# Interface edits in a nanobody designed against an ACB domain-containing protein

Target, an ACB domain-containing protein from Mycosphaerellaceae (possibly one domain of it): MSAEFKKAAEDSKKLKTTPSNDQLLELYALYKVGNGEDFEKAAKPGVFDMKGKYKYNAWKKEVDEGTTADGAQQRYIALVDKLKSELGFDA

Starting nanobody (VHH): QVQLVESGGGLAKPGGSLRLSCVATGTIASNNIMGWYRQAPGKDRELVAEIFSDGNINYADSVKGRFTISRDDAKNAVYLQMSDLKSEDTAVYYCNIELMYTVRGKVRFSAYWGQGTRVTVSS

A model of the two together, with the target as the first chain:
């Protein structure tokens, strides 16, 4: 995990307003891939676990698209930088 | 608040086909999962098929290759084309929508259900 990726993860918790739900799911998925977590070992959510289904679907999408850990870290950093500019940031 | 209305159930013979339709009205968040569940007498409600707003689809193993789910976002509708029907497909079929939305900066999840449409498959 690069220092820039770790810093972006901390900064994402300090945004002044909430990102869109698409952006929240993208941040989650990019973090899982960027952190090197193994999707094949992920527990499938129960059919009534709504939050789990959205998160699992977002992560699976990145895996199916072939997103690498390094690629995910760079996209995560860029998305957080964009969100800091658009939503404001409490340093 | 969302209301769901199913239609298209009825009686079919083994090997036959039915097409279920469901229309959602009300405030529909852009992040949603529309789906079909079924419940046979004395059994728990089970997932048949679901389709995410991004287009991803999941099917129960028992219906793969026989049923097709689709959606029409302009109409807020979800469809289930049932082919090669079997007696074990007999159940009440429920339309479902699961919403991901935000209230006062907090992410919320809600599910809404239709009243069901009966499908009977018998000789």

The site comprised helical target residues around N21–L25 and M50–K61, with T18, V47 and F48 in loops. In the starting model, the binder's CDR1 met target D22, K53 and Y54, and its CDR2 met K53 and N57. CDR3 reached from target T18 and N21 across to M50–Y54, while the framework covered V47 and F48.

All structures, and all judgments of whether an edit raised, lowered or preserved binding, were computed rather than measured. Numbering is sequential along each chain and follows no antibody scheme. Every edit was to the binder and was made on the current lead, initially the starting nanobody.

## Design 1: N31H and S110L

Introducing N31H and S110L gave a predicted decline in binding. In CDR1, H31 kept the asparagine's hydrogen bond to target D22 and its backbone-mediated bond with target Y54, and added packing against D22. In CDR3, L110 only grazed target M50, as serine had. These contacts did not explain the decline, and neither edit was carried forward.

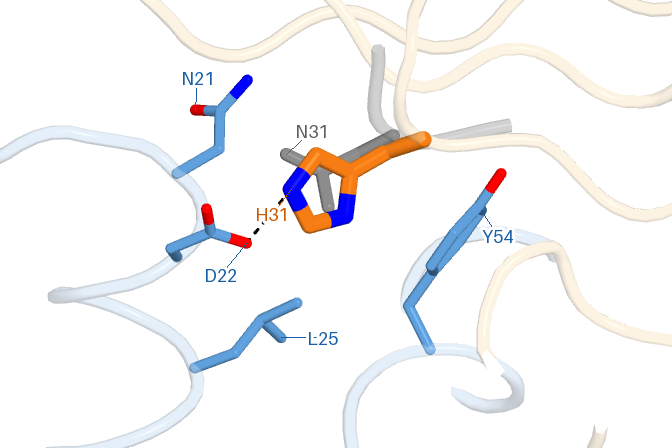
N31H near target N21, D22, L25 and Y54, with the old side chain gray, the new one orange and target residues blue. In every panel, a dashed line is a polar contact in that particular model; the text counts only contacts that most of the models share.

## Design 2: F52M

The F52M variant's affinity was estimated to be far lower than that of the current lead. In CDR2, F52 had rested against target K53 and N57, whereas the methionine variant could not be placed reliably on the target. Methionine is also hydrophobic, so the rigid, flat face of the ring may have been what mattered.

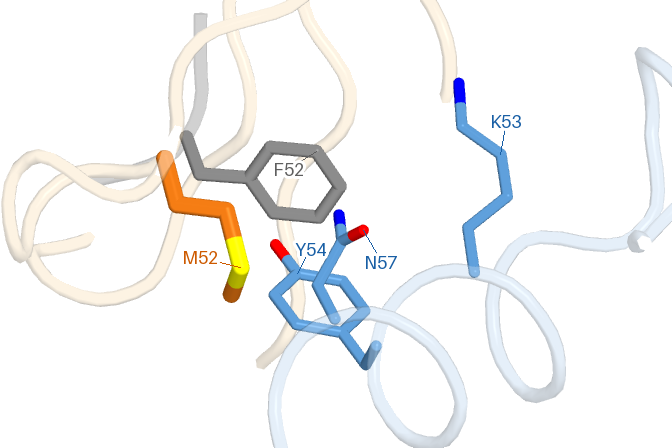
F52M beside target K53, Y54 and N57.

## Design 3: F109E

For this binder, F109E was predicted to hinder binding severely. The CDR3 phenylalanine had lain against target M50, K51 and Y54, and with glutamate no dependable binding mode emerged. Although a carboxylate could in principle pair with K51, it was probably a poor substitute for a ring among methionine, tyrosine and the hydrocarbon part of lysine.

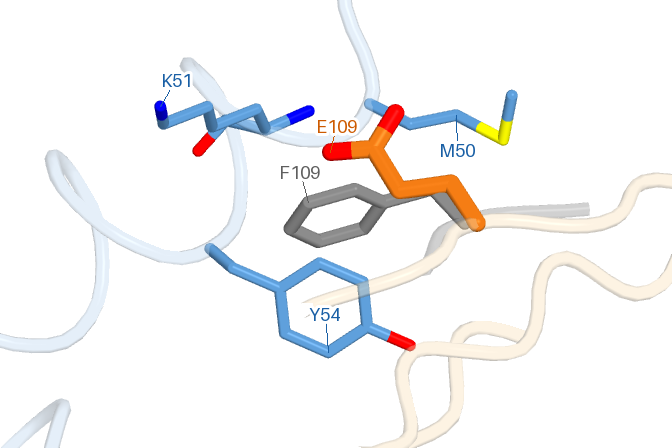
F109E near target M50, K51 and Y54, with the variant laid onto the earlier design's pose.

## Design 4: E98F

According to the prediction, the E98F variant bound far worse than the current lead. In CDR3, E98 had combined a salt bridge to target K53 with packing against M50 and a backbone-mediated bond with Y54. F98 touched M50 and K53 but made neither polar contact. Binder F52 gained contact with target Y54, while binder G105 lost its backbone bond to target T18. The added nonpolar surface apparently could not replace the charge pair.

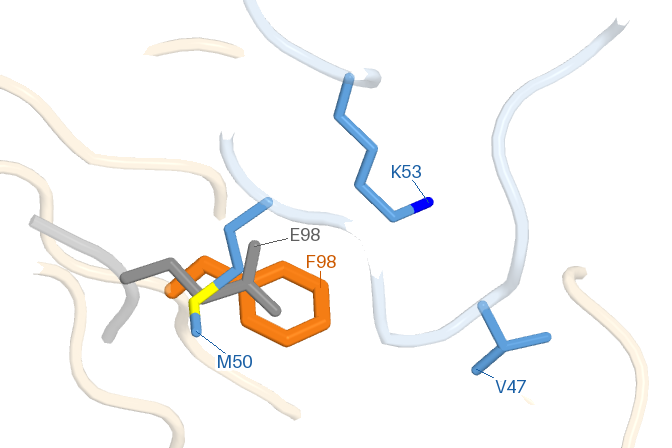
E98F beside target V47, M50 and K53.

## Design 5: F109Y and S110G

The effect of F109Y and S110G was to raise predicted affinity. Y109 kept the ring's contacts with target M50, K51 and Y54, and G110 remained marginal to M50. Binder N31 settled against target Y54 and binder V107 against target N21, while hydrogen bonds from binder N32 to Y54 and binder T102 to N21 disappeared. The added hydroxyl or glycine's backbone freedom may have reseated CDR3, but their contributions could not be separated. Both edits were carried forward in the new lead.

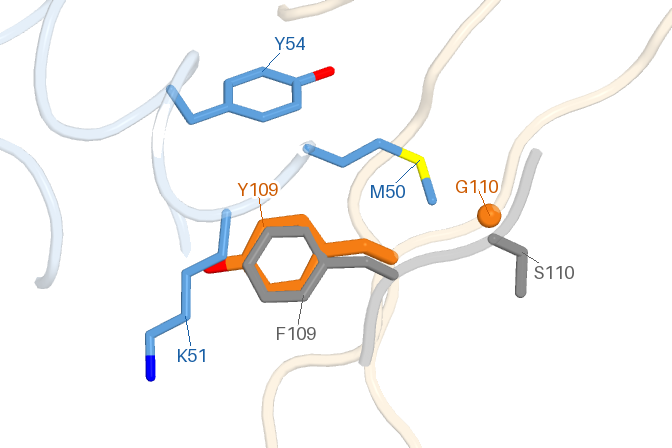
F109Y and S110G near target M50, K51 and Y54.

## Design 6: Y109Q

Here Y109Q sharply lowered predicted binding. Tyrosine had covered target M50, K51 and Y54, but the glutamine variant's position on the target was uncertain. Because glutamine is neutral, the earlier result with glutamate was probably not due to charge alone. Loss of the ring was common to both.

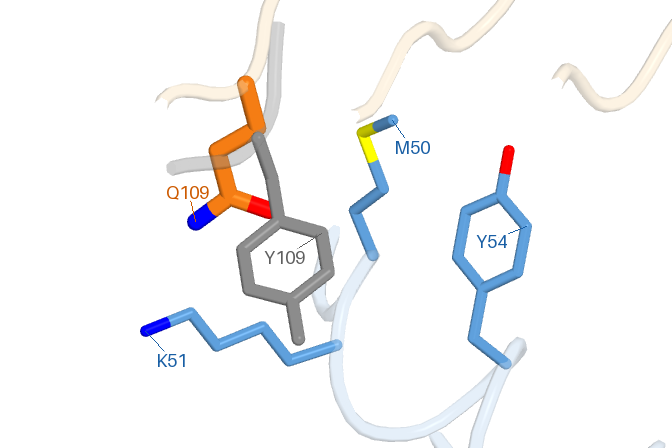
Y109Q beside target M50, K51 and Y54.

## Design 7: N56Q and E98A

Introducing N56Q and E98A produced a large predicted decline in binding. In CDR2, Q56 gave up the asparagine's hydrogen bond to target N57 and only brushed N57 and K61. A98 stayed against target M50 and K53 but could not form the salt bridge. Binder D54 gained a salt bridge with target K61, and framework Y37 and R45 rested against target V47, though Y37 lost its hydrogen bond there and its contact with F48. Either edit could have contributed, since each removed a polar contact.

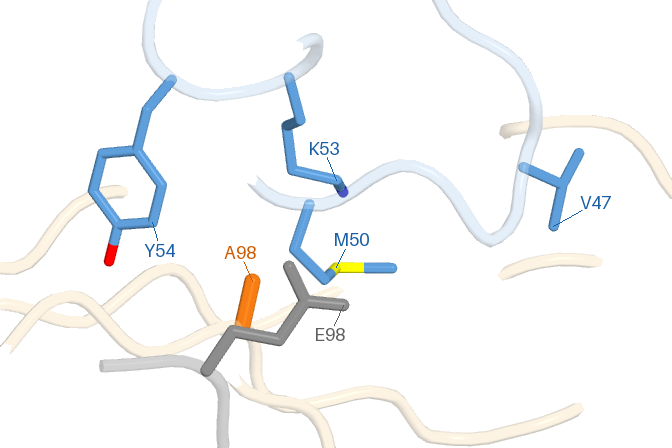
E98A near target V47, M50, K53 and Y54.

## Design 8: Y109S

The affinity of the Y109S variant was estimated to fall far below that of the current lead, and no trustworthy complex was obtained. Serine retained a hydroxyl but lacked the reach and surface with which tyrosine met target M50, K51 and Y54. A hydroxyl without its ring thus appeared insufficient.

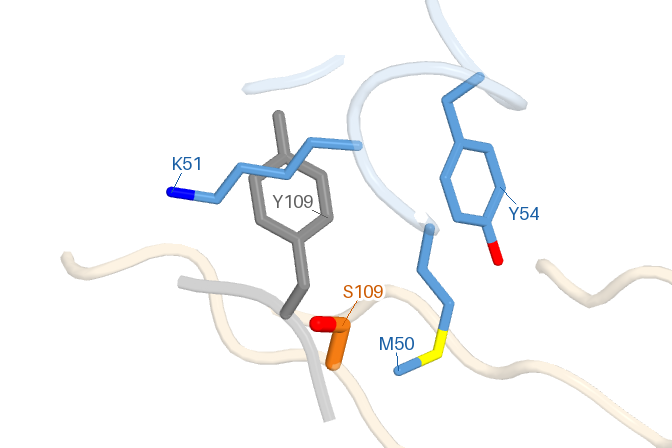
Y109S beside target M50, K51 and Y54.

## Design 9: N31S and F52L

For this binder, N31S with F52L was predicted to hinder binding greatly. S31 lost the asparagine's hydrogen bonds and barely reached target D22 and Y54. L52 still met target N57 but no longer K53. Binder N58 picked up target N57 and K60, while framework contacts around target V47 and F48 were rearranged or lost. Both smaller side chains gave up contacts, so the loss could not be assigned to one.

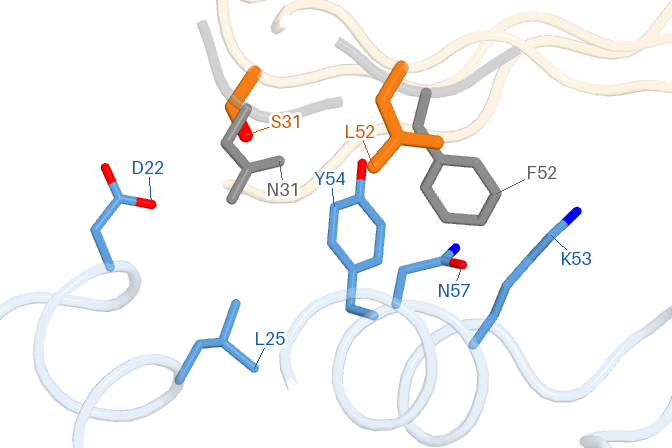
N31S and F52L among target D22, L25, K53, Y54 and N57.

## Design 10: Y109W

According to the prediction, the Y109W variant bound much worse than the current lead. No well-defined complex formed to replace the one in which tyrosine met target M50, K51 and Y54. Aromatic character alone was therefore not enough, and the larger indole may not have fitted a space suited to a single ring.

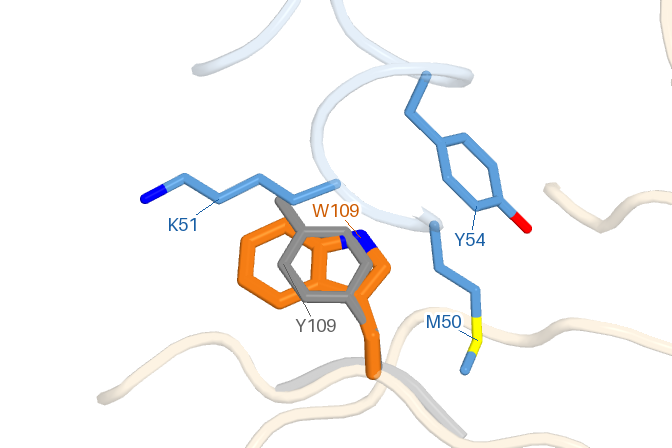
Y109W beside target M50, K51 and Y54.

## Design 11: Y101W and Y109P

Together, Y101W and Y109P greatly lowered predicted affinity, leaving the binding mode unresolved. In CDR3, Y101 had only skimmed target N21, whereas Y109 had lain against M50, K51 and Y54. Proline removed that aromatic ring and would constrain the backbone. Earlier results at 109 made it the likelier cause, although the effect of W101 was not isolated.

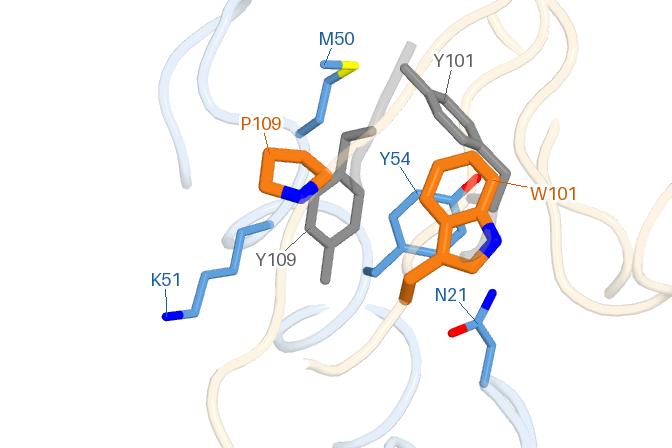
Y109P and Y101W near target N21, M50, K51 and Y54.

## Design 12: E98I and G110S

Here E98I and G110S lowered predicted binding steeply, and the variant could not be positioned with confidence. G110S restored the starting residue at the fringe of target M50, while isoleucine removed the carboxylate that had paired with target K53. Loss of that pair was a plausible explanation, but a cost from the reversion could not be excluded.

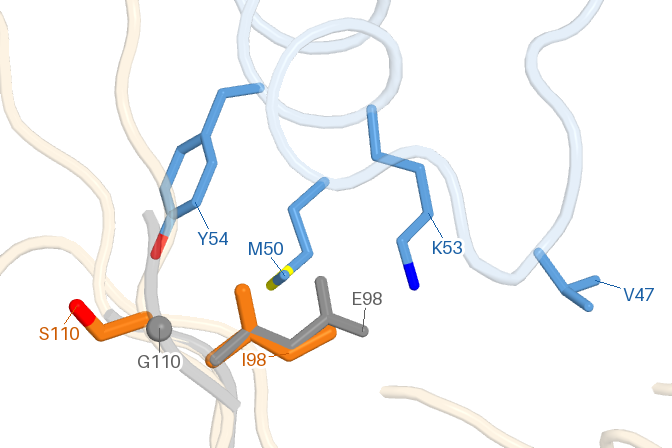
E98I and G110S near target V47, M50, K53 and Y54, with the variant laid onto the earlier design's pose.

## Design 13: E98V

Introducing E98V alone led to a large drop in predicted binding. Valine preserved the contact with target M50 and the backbone-mediated bond with Y54, but not the salt bridge to K53. Binder F52 gained contact with target Y54, while the framework shifted: Y37 leaned on target V47 instead of hydrogen-bonding to it and left F48, and L47 lost its contact. As with phenylalanine, nonpolar contact did not seem to compensate for the missing charge.

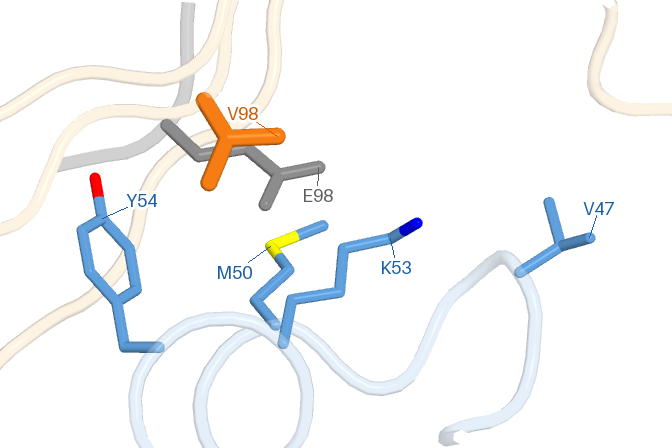
E98V beside target V47, M50, K53 and Y54.

## Design 14: N56H and E98Q

The variant carrying N56H and E98Q had an estimated affinity far below that of the current lead. H56 traded the hydrogen bond to target N57 for packing against N57 and K60. Q98, close to glutamate in shape, kept the contacts with target M50 and Y54 but offered K53 a neutral hydrogen bond in place of the salt bridge. Binder T102 regained its bond to target N21, while binder Y37 and G105 lost theirs to target V47 and T18. The result was consistent with a need for negative charge at 98, though H56 may have contributed.

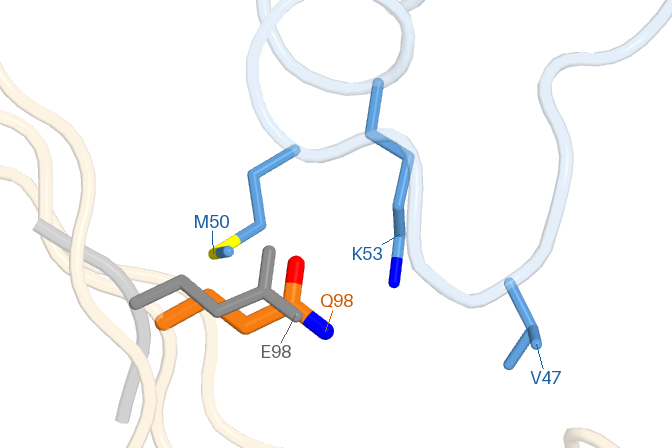
E98Q beside target V47, M50 and K53.

## Design 15: M100Q and V107P

For this binder, M100Q with V107P was predicted to be roughly binding-neutral. In CDR3, Q100 kept the methionine's contacts with target N21 and Y54 but not L25. P107 met target L24, whereas valine had met N21, and binder Y101 gained a backbone bond with N21. Gains and losses may have balanced, and the current lead was retained.

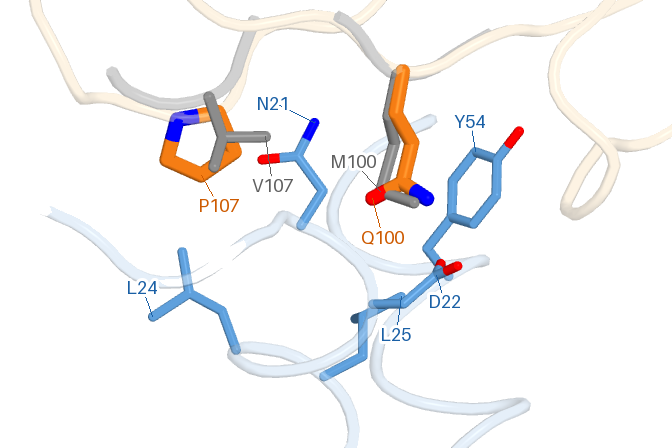
M100Q and V107P among target N21, D22, L24, L25 and Y54.

## Design 16: V107T

According to the prediction, the V107T variant bound better than the current lead. Threonine has nearly the shape of valine, with a hydroxyl in place of one methyl group. It stayed against target N21 and added a hydrogen bond to it. Binder T102 also bonded to N21, although framework W113 lost contact with target F48. The gain probably came from giving N21 a polar partner without sacrificing fit, and the edit was carried forward.

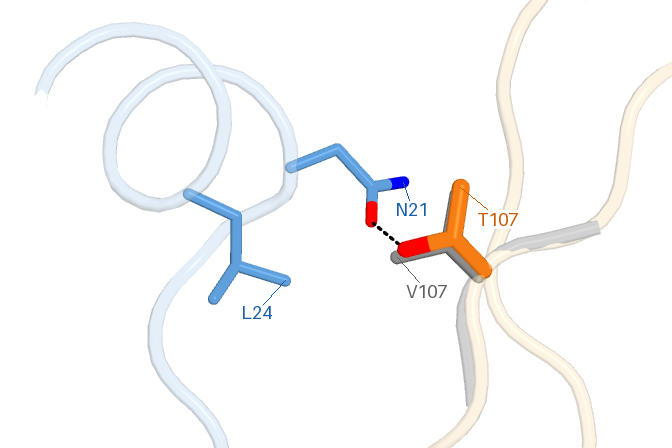
V107T beside target N21 and L24.

## Design 17: F52T

The effect of F52T was a large fall in predicted affinity, with no reliable placement of the binder. Threonine was probably too short to cover target K53 and N57 as phenylalanine had. Together with the methionine and leucine variants, this suggested a preference for a broad, flat side chain.

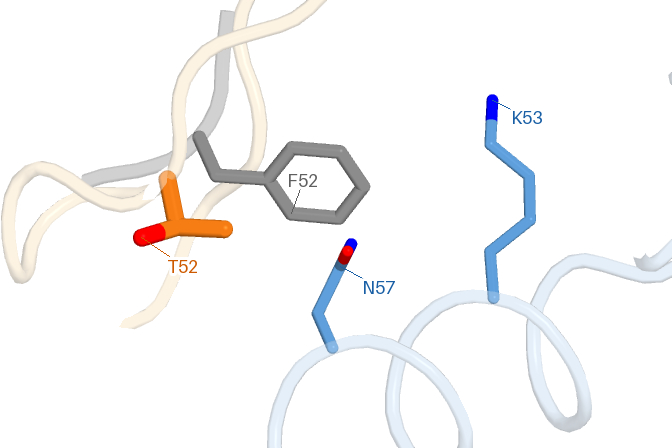
F52T beside target K53 and N57.

## Design 18: N31R and T107S

Here N31R and T107S greatly lowered predicted binding. R31 formed a salt bridge with target D22 and lay against L25 and Y54, but lost the backbone-mediated bond with Y54. S107 kept the hydrogen bond to target N21 without threonine's packing. Framework Y37 and W113 gained contacts with target K53 and F48, respectively, while binder G105 lost its bond to target T18. The contacts did not readily explain so large a decline, and neither edit was kept.

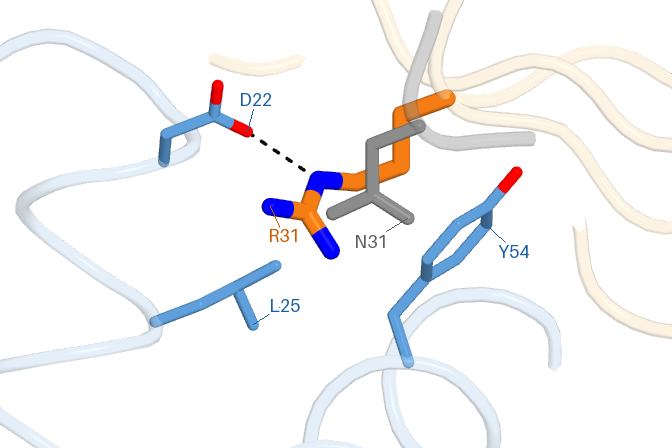
N31R near target D22, L25 and Y54.

## The final design

Design 16 was the best overall. It carried V107T, F109Y and S110G, was predicted to bind better than the starting nanobody, and had a confidently modelled interface.

Final sequence: QVQLVESGGGLAKPGGSLRLSCVATGTIASNNIMGWYRQAPGKDRELVAEIFSDGNINYADSVKGRFTISRDDAKNAVYLQMSDLKSEDTAVYYCNIELMYTVRGKTRYGAYWGQGTRVTVSS

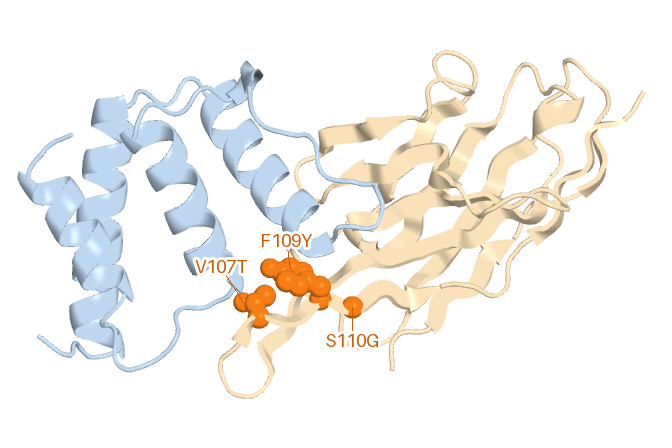
The final complex, with the target pale blue, the binder pale orange and side chains that differ from the start as orange spheres.

## What the predictions favored

The interface centred on target M50, K51, K53, Y54 and N57. The predictions favored phenylalanine or tyrosine at binder 109, against target M50, K51 and Y54, and phenylalanine at binder 52, against target K53 and N57. They also favored glutamate at binder 98, which joined binder E50 in pairing with target K53.

Near target N21, threonine was preferred to valine at binder 107, apparently because it both fitted and hydrogen-bonded. Glutamine at 100 with proline at 107 was tolerated, and glycine at 110 was favored together with Y109. Asparagines at binder 31 and 56, bonded to target D22 and N57, were never bettered, although they were changed only alongside other edits.

The predictions argued against neutral residues at 98, non-aromatic residues at 52 or 109, and tryptophan at 109. New salt bridges to target D22 or K61 did not rescue variants that gave up existing contacts. The favored binder kept its central rings and charge pairs and added polar contact at the edge with little change in shape.